Client: I have a nanobody and a target, the signal recognition particle 19 kDa protein from Thermoprotei, possibly only one domain of it. Residues are numbered sequentially along each chain.
Target sequence: MNFFPKRILWLSYFDPNIPRRLGRRIPKKSLIRRPRPEEILEACKSLGIKCEINKEKRYPRLWYQESFMITAYYDGKKTELIKSLLKILQNIIRK
Starting nanobody sequence: EVQLVESGGGLVQPGGSLRLSCAASGFPIELAQMSWVRQAPGKGLEWVSYISLFGSTINYADSVKGRFTISRDNSKNTLYLQMNSLRAEDTASYYCARVEYSPTDFSVWGQGTLVTVSS

Folding the sequences together gives this model.
Amino acid sequence: MNFFPKRILWLSYFDPNIPRRLGRRIPKKSLIRRPRPEEILEACKSLGIKCEINKEKRYPRLWYQESFMITAYYDGKKTELIKSLLKILQNIIRK
Amino acid sequence: EVQLVESGGGLVQPGGSLRLSCAASGFPIELAQMSWVRQAPGKGLEWVSYISLFGSTINYADSVKGRFTISRDNSKNTLYLQMNSLRAEDTASYYCARVEYSPTDFSVWGQGTLVTVSS
């Protein structure tokens, strides 16, 4: 029996209002706004993934903004995790 | 509502093959971590196989490696377990389960499908 490995994500990955060079990893128009931390946790729960938010850690290039660290316990590719979370977030954050 | 329904079990001779199906409803199967588990008569639950979101990671119990293959068809929202080279010790009720939070935590189970391997 194994625990799932940790995957480190940043809230900025999901921020449609920043350029990719500052950390965005979703298509620009895929969300109407940056998710709130609780919306990330809701999306994790919907996928059955344990997630933790660390508000004391900041994304280096966005230190002046609230770009929190997300620890997800998941045994798979980070890109697939981001894609899955985005699909759920699109339902939570509707226009 | 979230539901899982297993099918494809039956009586098979040693060395034979079966393909189990697990039809999911209420969620897209590609957005779930899924496992097969089994319970032999009078025994505890035994984890068999795991598949991650979109299938990038697949794991098997040592007892079934090389004989069983987990897969899914997202267009049919269905998980599969192809079982080859079956042995008497594979006799069990097989359940598909949605994995939550850790590899051994399951939130949703099917009713199971019985596989009997005997001559």
């Amino acid at each position: 029996m194994n625990f799932f490995p940790k995957r480190i994500l940043w809230l900025s990955y999901f921020d449609p209002n920043i350029p990719r060079r500052l950390g965005r990893r979703i298509p620009k128009k895929s969300l109407i706004r940056r998710p709130r931390p609780e919306e990330i946790l809701e999306a994790c729960k919907s996928l059955g993934i344990k997630c933790e938010i660390n508000k004391e850690k900041r994304y280096p290039r966005l230190w002046y903004q609230e770009s929190f660290m997300i620890t997800a316990y998941y045994d798979g590719k980070k890109t697939e995790l981001i894609k899955s979370l985005l699909k759920i977030l699109q339902n939570i954050i509707r226009k | 509502e979230v539901q899982l329904v297993e099918s494809g079990g039956g009586l098979v001779q040693p060395g034979g093959s079966l393909r189990l199906s697990c039809a999911a409803s209420g969620f897209p199967i590609e957005l779930a971590q899924m496992s097969w588990v089994r319970q032999a008569p009078g025994k505890g639950l035994e984890w068999v196989s795991y598949i991650s979101l979109f299938g990038s990671t697949i794991n098997y119990a040592d007892s079934v490696k090389g004989r069983f293959t987990i897969s899914r068809d997202n267009s049919k929202n269905t998980l599969y377990l192809q079982m080859n080279s079956l042995r008497a010790e594979d006799t069990a009720s097989y359940y598909c389960a949605r994995v939550e939070y850790s590899p051994t935590d399951f939130s949703v189970w099917g009713q199971g499908t019985l596989v009997t391997v005997s001559s």
Where does the nanobody sit?

Consultant: Every structure and every verdict on binding here is computed by a model; none is measured, so real binding remains unknown. In the predicted complex, the nanobody covers the target's Asn2–Phe4, Leu47–Lys50 and Tyr74–Lys77 stretches and a helix face carrying Glu80, Lys83, Ser84 and Lys87. In CDR1, binder Glu30 forms a salt bridge with Lys87, and Leu31 and Gln33 sit nearby. CDR2 covers the Tyr74–Lys77 loop and the helix, while CDR3 lies along Phe4 and Gly48. This design is the first parent.

Client: Does combining Tyr50→Gly, Ser56→Gly and Thr104→Ser reduce the binder's affinity for the target?

Consultant: Yes, predicted affinity falls sharply, so the parent stays. In the parent, Tyr50 rests on target Phe4, while the Ser56 side chain hydrogen-bonds to Glu80 and to the backbone of Lys77. Thr104 has only a marginal contact with Met1. The model finds no reliable placement for the variant. Glycine offers neither an aromatic ring nor a hydroxyl, which may explain the loss, though the three mutations can't be separated.

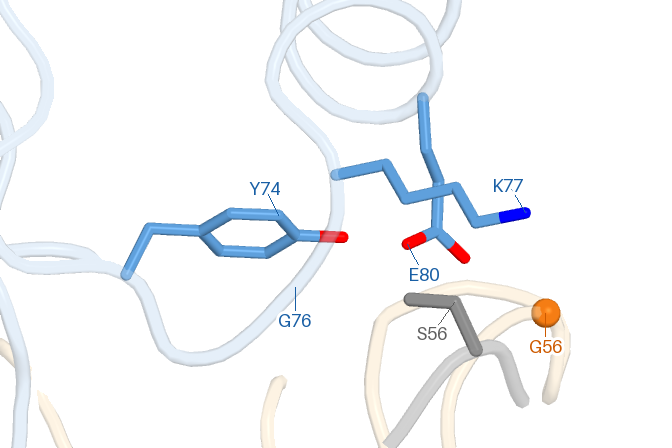
Close-up of Ser56→Gly, with the old side chain in gray, the new residue in orange and target residues Tyr74, Gly76, Lys77 and Glu80 in blue. Only one of the repeated predictions is pictured each time, with dashes for its possible hydrogen bonds; the text counts only contacts that most of the models share.

Client: Is the Ser56→Ala, Ser102→Gly, Thr104→Ser variant something I'd regret ordering, binding-wise?

Consultant: Probably; predicted binding gets much worse, and the parent is unchanged. Ser102 and Thr104 make only marginal contacts in the parent, with Phe4 and Met1. Ser56 does more, bonding to Lys77 and Glu80. Alanine is close to serine in size but has no hydroxyl, so losing those polar contacts is a plausible cause. The variant has no dependable pose to confirm it.

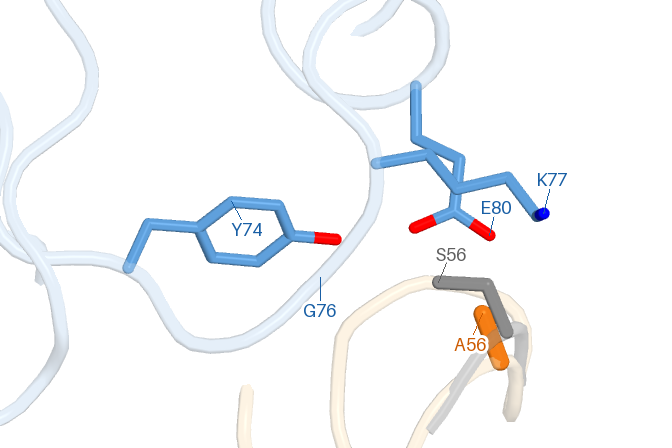
Close-up of Ser56→Ala beside target residues Tyr74, Gly76, Lys77 and Glu80.

Client: What's the binding outcome of Leu53→Asp, Pro103→Asn and Thr104→Tyr together?

Consultant: A large predicted reduction; the parent stays. Leu53 lies against target Tyr74 and also hydrogen-bonds to it through its own backbone. Pro103 covers Asn2, Phe3 and Phe4. Asparagine and aspartate are both more polar than what they replace, which may suit these aromatic neighbours poorly. The variant's own contacts can't be read with confidence, and blame can't be divided among the three.

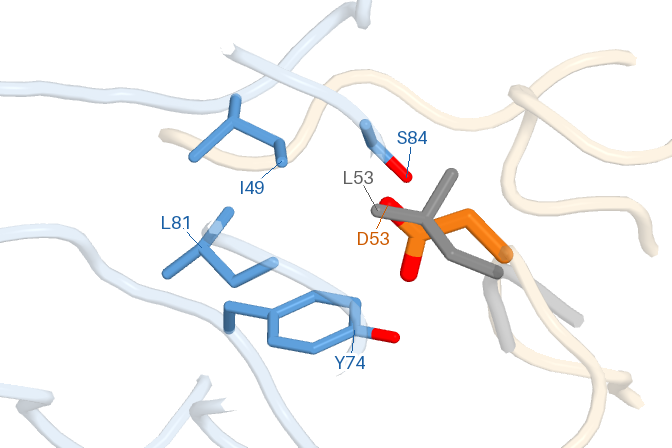
Close-up of Leu53→Asp, with the variant laid onto the earlier design's pose, near target residues Ile49, Tyr74, Leu81 and Ser84.

Client: We are deciding which designs to keep. Should the Tyr50→Leu variant bind the target worse than the parent?

Consultant: Yes, it is predicted to be worse, so the parent is kept. This mutation stands alone, so the result belongs to position 50. Tyr50 packs against target Phe4. Leucine stays greasy but has no aromatic ring or hydroxyl, so greasiness alone seems not to be enough here. Where leucine would settle is uncertain.

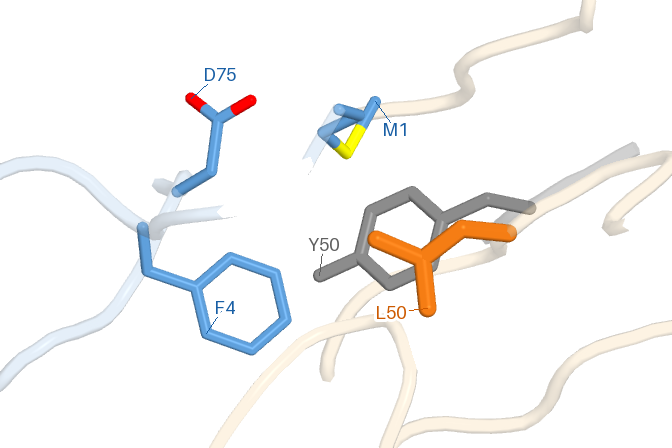
Close-up of Tyr50→Leu beside target residues Met1, Phe4 and Asp75.

Client: Does pairing Leu53→Tyr with Ser56→Glu make this binder stickier to the target?

Consultant: No, it is predicted to be much less sticky, and the parent stands. Leu53 touches target Tyr74, while Ser56 bonds to Glu80 and the Lys77 backbone. Glutamate at 56 would bring a negative charge towards Glu80, also negative, so repulsion is a likely contributor. The bulkier Tyr53 may matter too; the pair doesn't say, and the model commits to no pose.

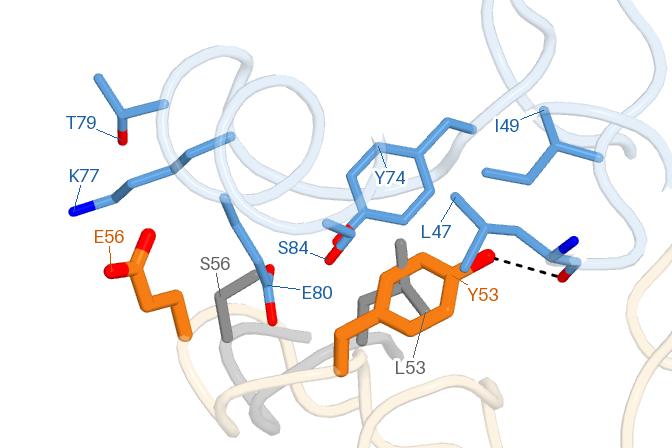
Close-up of Leu53→Tyr and Ser56→Glu, with target residues Leu47, Ile49, Tyr74, Lys77, Thr79, Glu80 and Ser84.

Client: Do Ser52→Phe and Thr104→Ile together reduce affinity?

Consultant: Yes, by a wide margin in the prediction; the parent carries on. Ser52 is a small residue against target Tyr74, and Thr104 is at the edge near Met1. Phenylalanine is far larger than serine, so crowding at 52 is a reasonable guess. With no trustworthy pose and two mutations at once, it stays a guess.

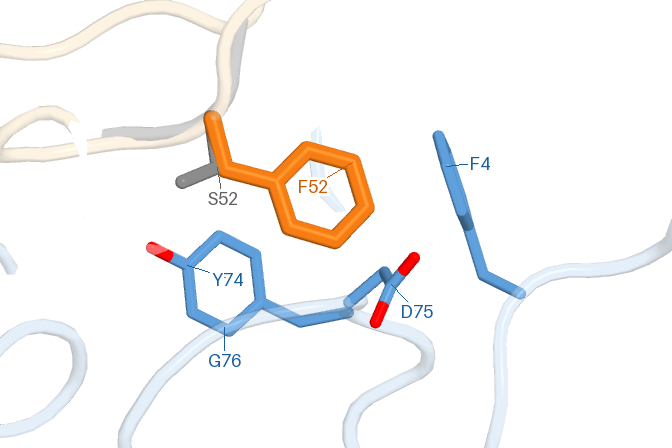
Close-up of Ser52→Phe, with the variant laid onto the earlier design's pose, near target residues Phe4, Tyr74, Asp75 and Gly76.

Client: Would I regret ordering Tyr50→Ala with Glu100→Pro?

Consultant: Probably; predicted binding drops heavily, and the parent remains. Tyr50 covers target Phe4, and Glu100 lies against Gly48. Alanine removes nearly all of the tyrosine side chain, which fits the weaker result for leucine alone at that position. Proline also restricts the backbone of CDR3, so either mutation could contribute. The variant's interface is unresolved.

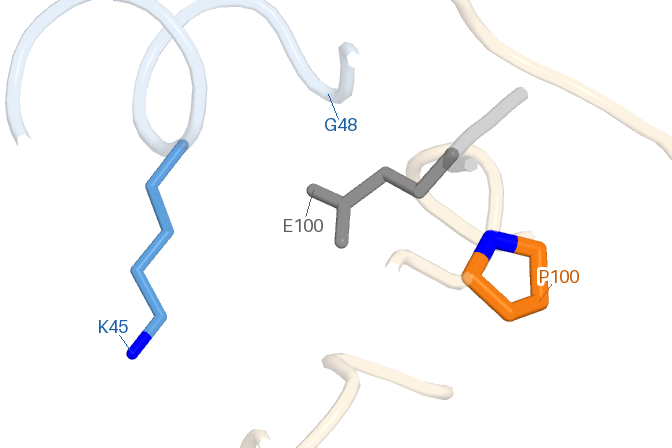
Close-up of Glu100→Pro beside target residues Lys45 and Gly48.

Client: What's the outcome of Glu30→Trp alone?

Consultant: No meaningful shift is predicted, and the parent is retained. Glu30 forms a salt bridge with target Lys87. Tryptophan can't, and here it finds no lasting contact of its own. The level result suggests that this salt bridge, near the edge of the interface, contributes little overall.

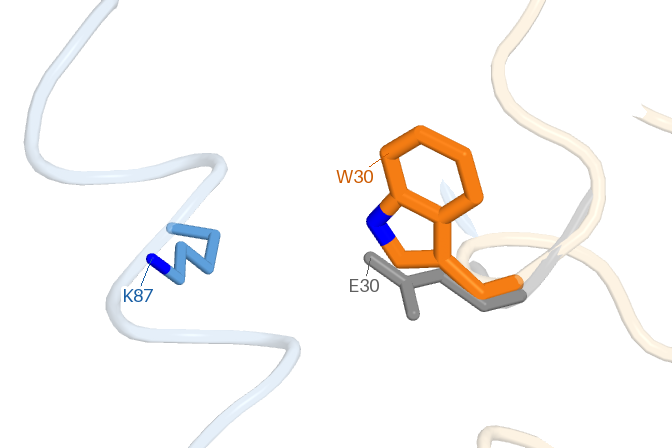
Close-up of Glu30→Trp beside target residue Lys87.

Client: Should the Tyr101→Phe, Pro103→Thr variant bind worse than the parent?

Consultant: Yes, the model expects worse binding, so the parent stays. Tyr101 shares a backbone-to-backbone hydrogen bond with target Gly48 and lies over Gly48, Ile49 and Lys50; Pro103 covers Asn2, Phe3 and Phe4. Phenylalanine keeps the ring but drops the hydroxyl, and threonine loses proline's ring. Either could matter, and the uncertain pose doesn't settle which.

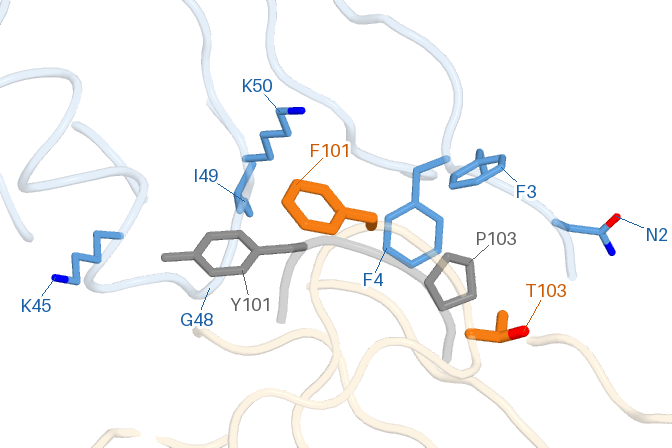
Close-up of Tyr101→Phe and Pro103→Thr, with target residues Asn2, Phe3, Phe4, Lys45, Gly48, Ile49 and Lys50.

Client: Do Leu31→Pro and Ser56→Ala make it stickier?

Consultant: No, the pair is predicted to be far less sticky; the parent is unchanged. Leu31 nestles among target Leu47, Ser84 and Lys87, and Ser56 holds Lys77 and Glu80. Alanine at 56 again removes the hydroxyl, and again the result is poor, but proline at 31 could equally be responsible. No clear pose emerges.

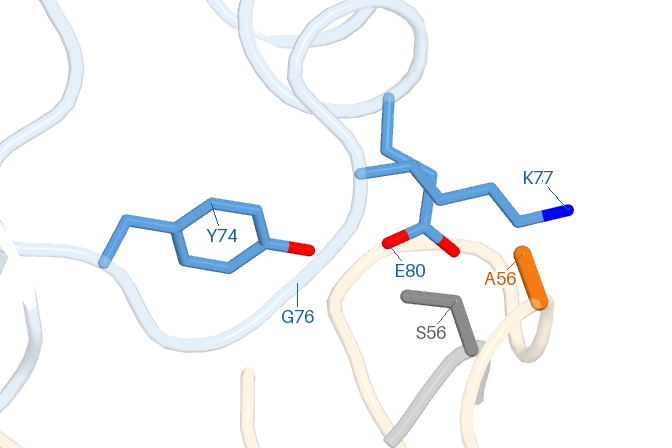
Close-up of Ser56→Ala beside target residues Tyr74, Gly76, Lys77 and Glu80.

Client: Does the Leu31→Met, Phe54→Asp, Tyr101→Val variant lose affinity?

Consultant: Yes, a great deal by prediction, and the parent stays. Leu31 touches Leu47, Ser84 and Lys87; Phe54 lies on Glu80, Lys83 and Ser84; Tyr101 covers Gly48 to Lys50. Valine is much smaller than tyrosine and not aromatic, so lost coverage there may play a part. The three effects can't be separated, and the variant can't be placed reliably.

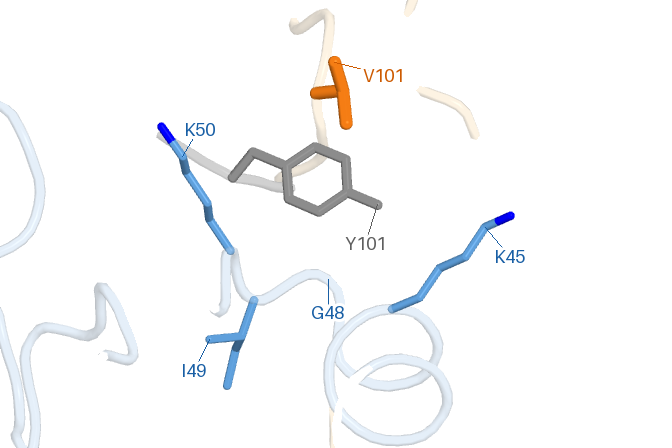
Close-up of Tyr101→Val, with the variant laid onto the earlier design's pose, near target residues Lys45, Gly48, Ile49 and Lys50.

Client: Is Phe54→Glu something I'd regret ordering?

Consultant: No, it is predicted to improve binding, and it becomes the new parent. Phe54 lies over Glu80, Lys83 and Ser84. Glu54 instead forms salt bridges with target Lys83 and Lys87, and its backbone hydrogen-bonds to Glu80. A negative side chain plausibly suits this lysine-rich helix better than a greasy ring. Ser52 also gains a bond to Glu80 and Leu53 reaches Leu47 and Glu80, while Glu30 gives up its salt bridge with Lys87.

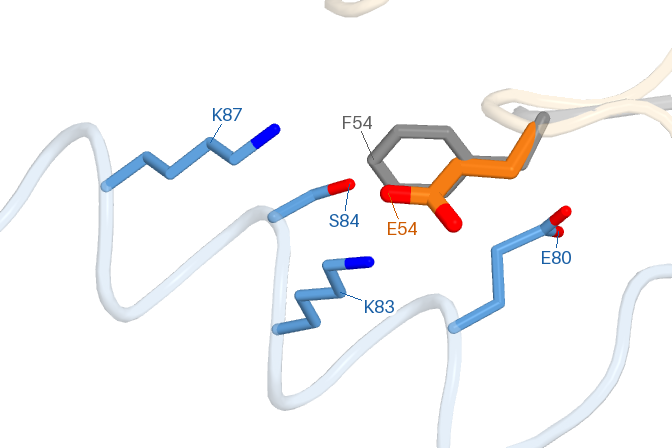
Close-up of Phe54→Glu beside target residues Glu80, Lys83, Ser84 and Lys87.

Client: On that parent, what's the outcome of Glu30→Trp, Ser102→Thr and Pro103→Arg?

Consultant: A predicted improvement, so all three are carried forward with Glu54. Glu30 is idle in this parent; Trp30 rests on Lys87 and Ile88. Thr102 now packs against Phe3. Arg103 still covers Asn2 and Phe4, pairs with Asn2 backbone to backbone, and adds a salt bridge with Asp75. That attraction of opposite charges is a likely help, but the gain belongs to the trio. Elsewhere, Arg98 gains a bond to the Ser46 backbone, while Leu31 trades Leu47 and Ser84 for Ile88.

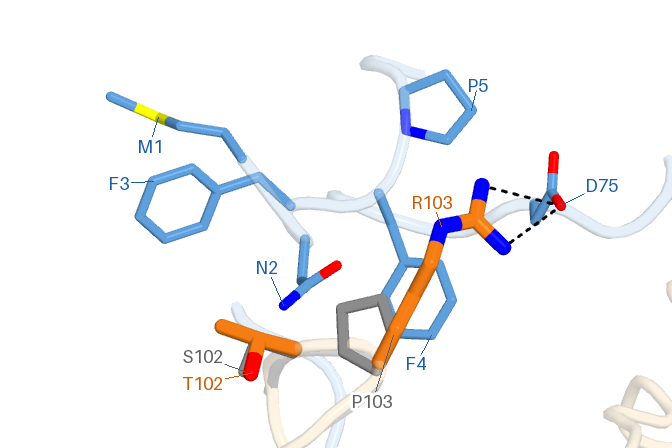
Close-up of Ser102→Thr and Pro103→Arg, with target residues Met1, Asn2, Phe3, Phe4, Pro5 and Asp75.

Client: Should the Tyr50→Ala, Thr102→Leu variant bind worse than this parent?

Consultant: Yes, much worse by prediction; the parent holds. Tyr50 now touches both Phe4 and Asp75, and Thr102 sits on Phe3. Alanine is too small to cover what tyrosine covers, a likely reason given the earlier results at 50. Leucine's share is unknown, and the new contacts are unclear.

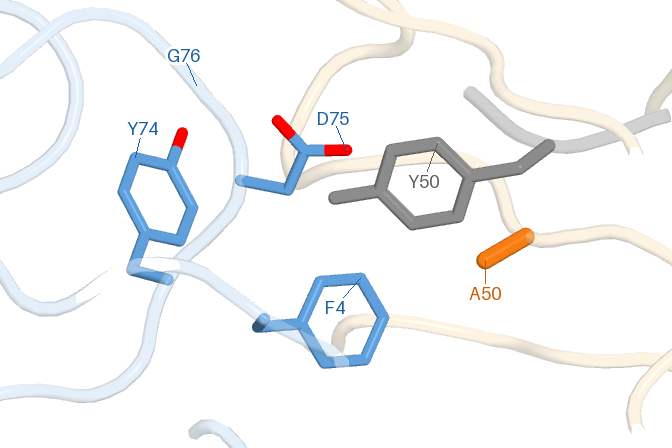
Close-up of Tyr50→Ala beside target residues Phe4, Tyr74, Asp75 and Gly76.

Client: Do Asn59→Pro and Arg98→Lys make it stickier?

Consultant: No, markedly less sticky in the prediction, and the parent stays. Asn59 only grazes Asp75, whereas the Arg98 side chain hydrogen-bonds to the Ser46 backbone. Lysine keeps the positive charge but has fewer hydrogen-bonding groups, which may weaken that link. Proline at 59 is an equally open suspect, and the pose is unreliable.

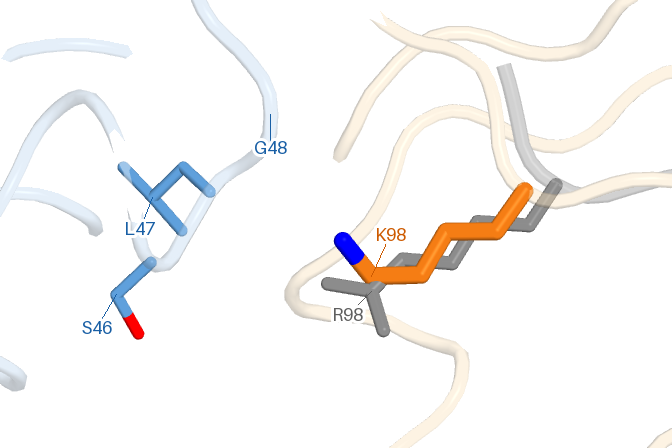
Close-up of Arg98→Lys beside target residues Ser46, Leu47 and Gly48.

Client: Do Thr57→Ser and Glu100→Gln reduce affinity?

Consultant: No, predicted affinity increases, and both mutations join the parent. Thr57 bonds to the Asp75 backbone; Ser57 keeps a hydroxyl and still bonds to Asp75. Gln100 has less contact with Gly48 than Glu100 had. Around them, the Gln33 side chain gains bonds to the Leu47 and Gly48 backbones, and Tyr50 gains one to the Asp75 backbone. Those extra bonds may explain the gain, but neither mutation can claim it alone.

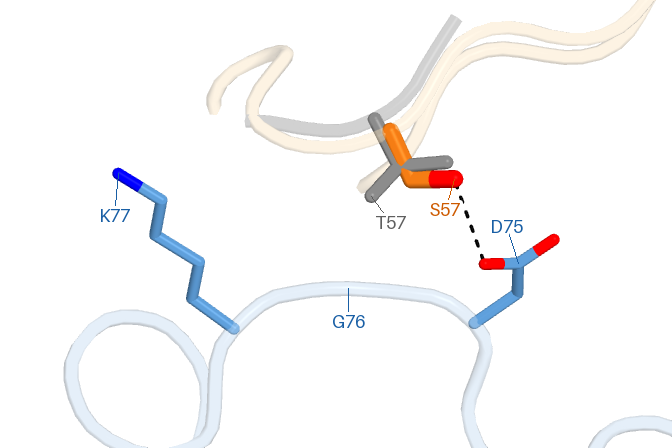
Close-up of Thr57→Ser beside target residues Asp75, Gly76 and Lys77.

Client: Which design ends up best overall?

Consultant: This last variant, predicted to be far better than the starting design. It carries Glu30→Trp, Phe54→Glu, Thr57→Ser, Glu100→Gln, Ser102→Thr and Pro103→Arg.
Final nanobody sequence: EVQLVESGGGLVQPGGSLRLSCAASGFPIWLAQMSWVRQAPGKGLEWVSYISLEGSSINYADSVKGRFTISRDNSKNTLYLQMNSLRAEDTASYYCARVQYTRTDFSVWGQGTLVTVSS

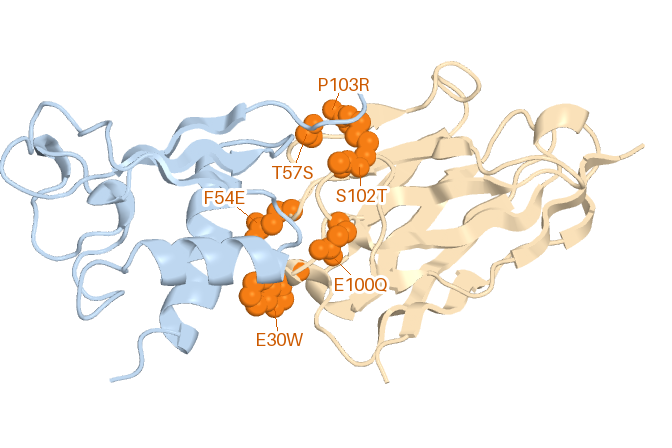
The whole final complex, with the target in pale blue, the binder in pale orange and the side chains that differ from the start as orange spheres.

Client: So what does this target want from a binder?

Consultant: The predictions favor matching charge on the helix. Glutamate at 54, facing Lys83, is the clearest lesson because it is tested alone; aspartate there appears only in a failing trio. At 50 they favor tyrosine over Phe4 and Asp75: leucine alone is worse, and glycine and alanine appear only in losing combinations.

Other lessons are less certain because mutations come together. Serine at 56 looks worth keeping for Lys77 and Glu80, since every variant replacing it does far worse. A hydroxyl at 57 suits Asp75. Leucine at 31 and 53 and tyrosine at 101 also look best left alone. At 103, arginine can reach Asp75 and belongs to a winning trio, while asparagine and threonine sit in losing sets. Tryptophan at 30 is neutral alone but part of that same trio.

What to avoid, with the same caution, is bulk at 52, negative charge at 56 near Glu80, and proline at 31, 59 or 100.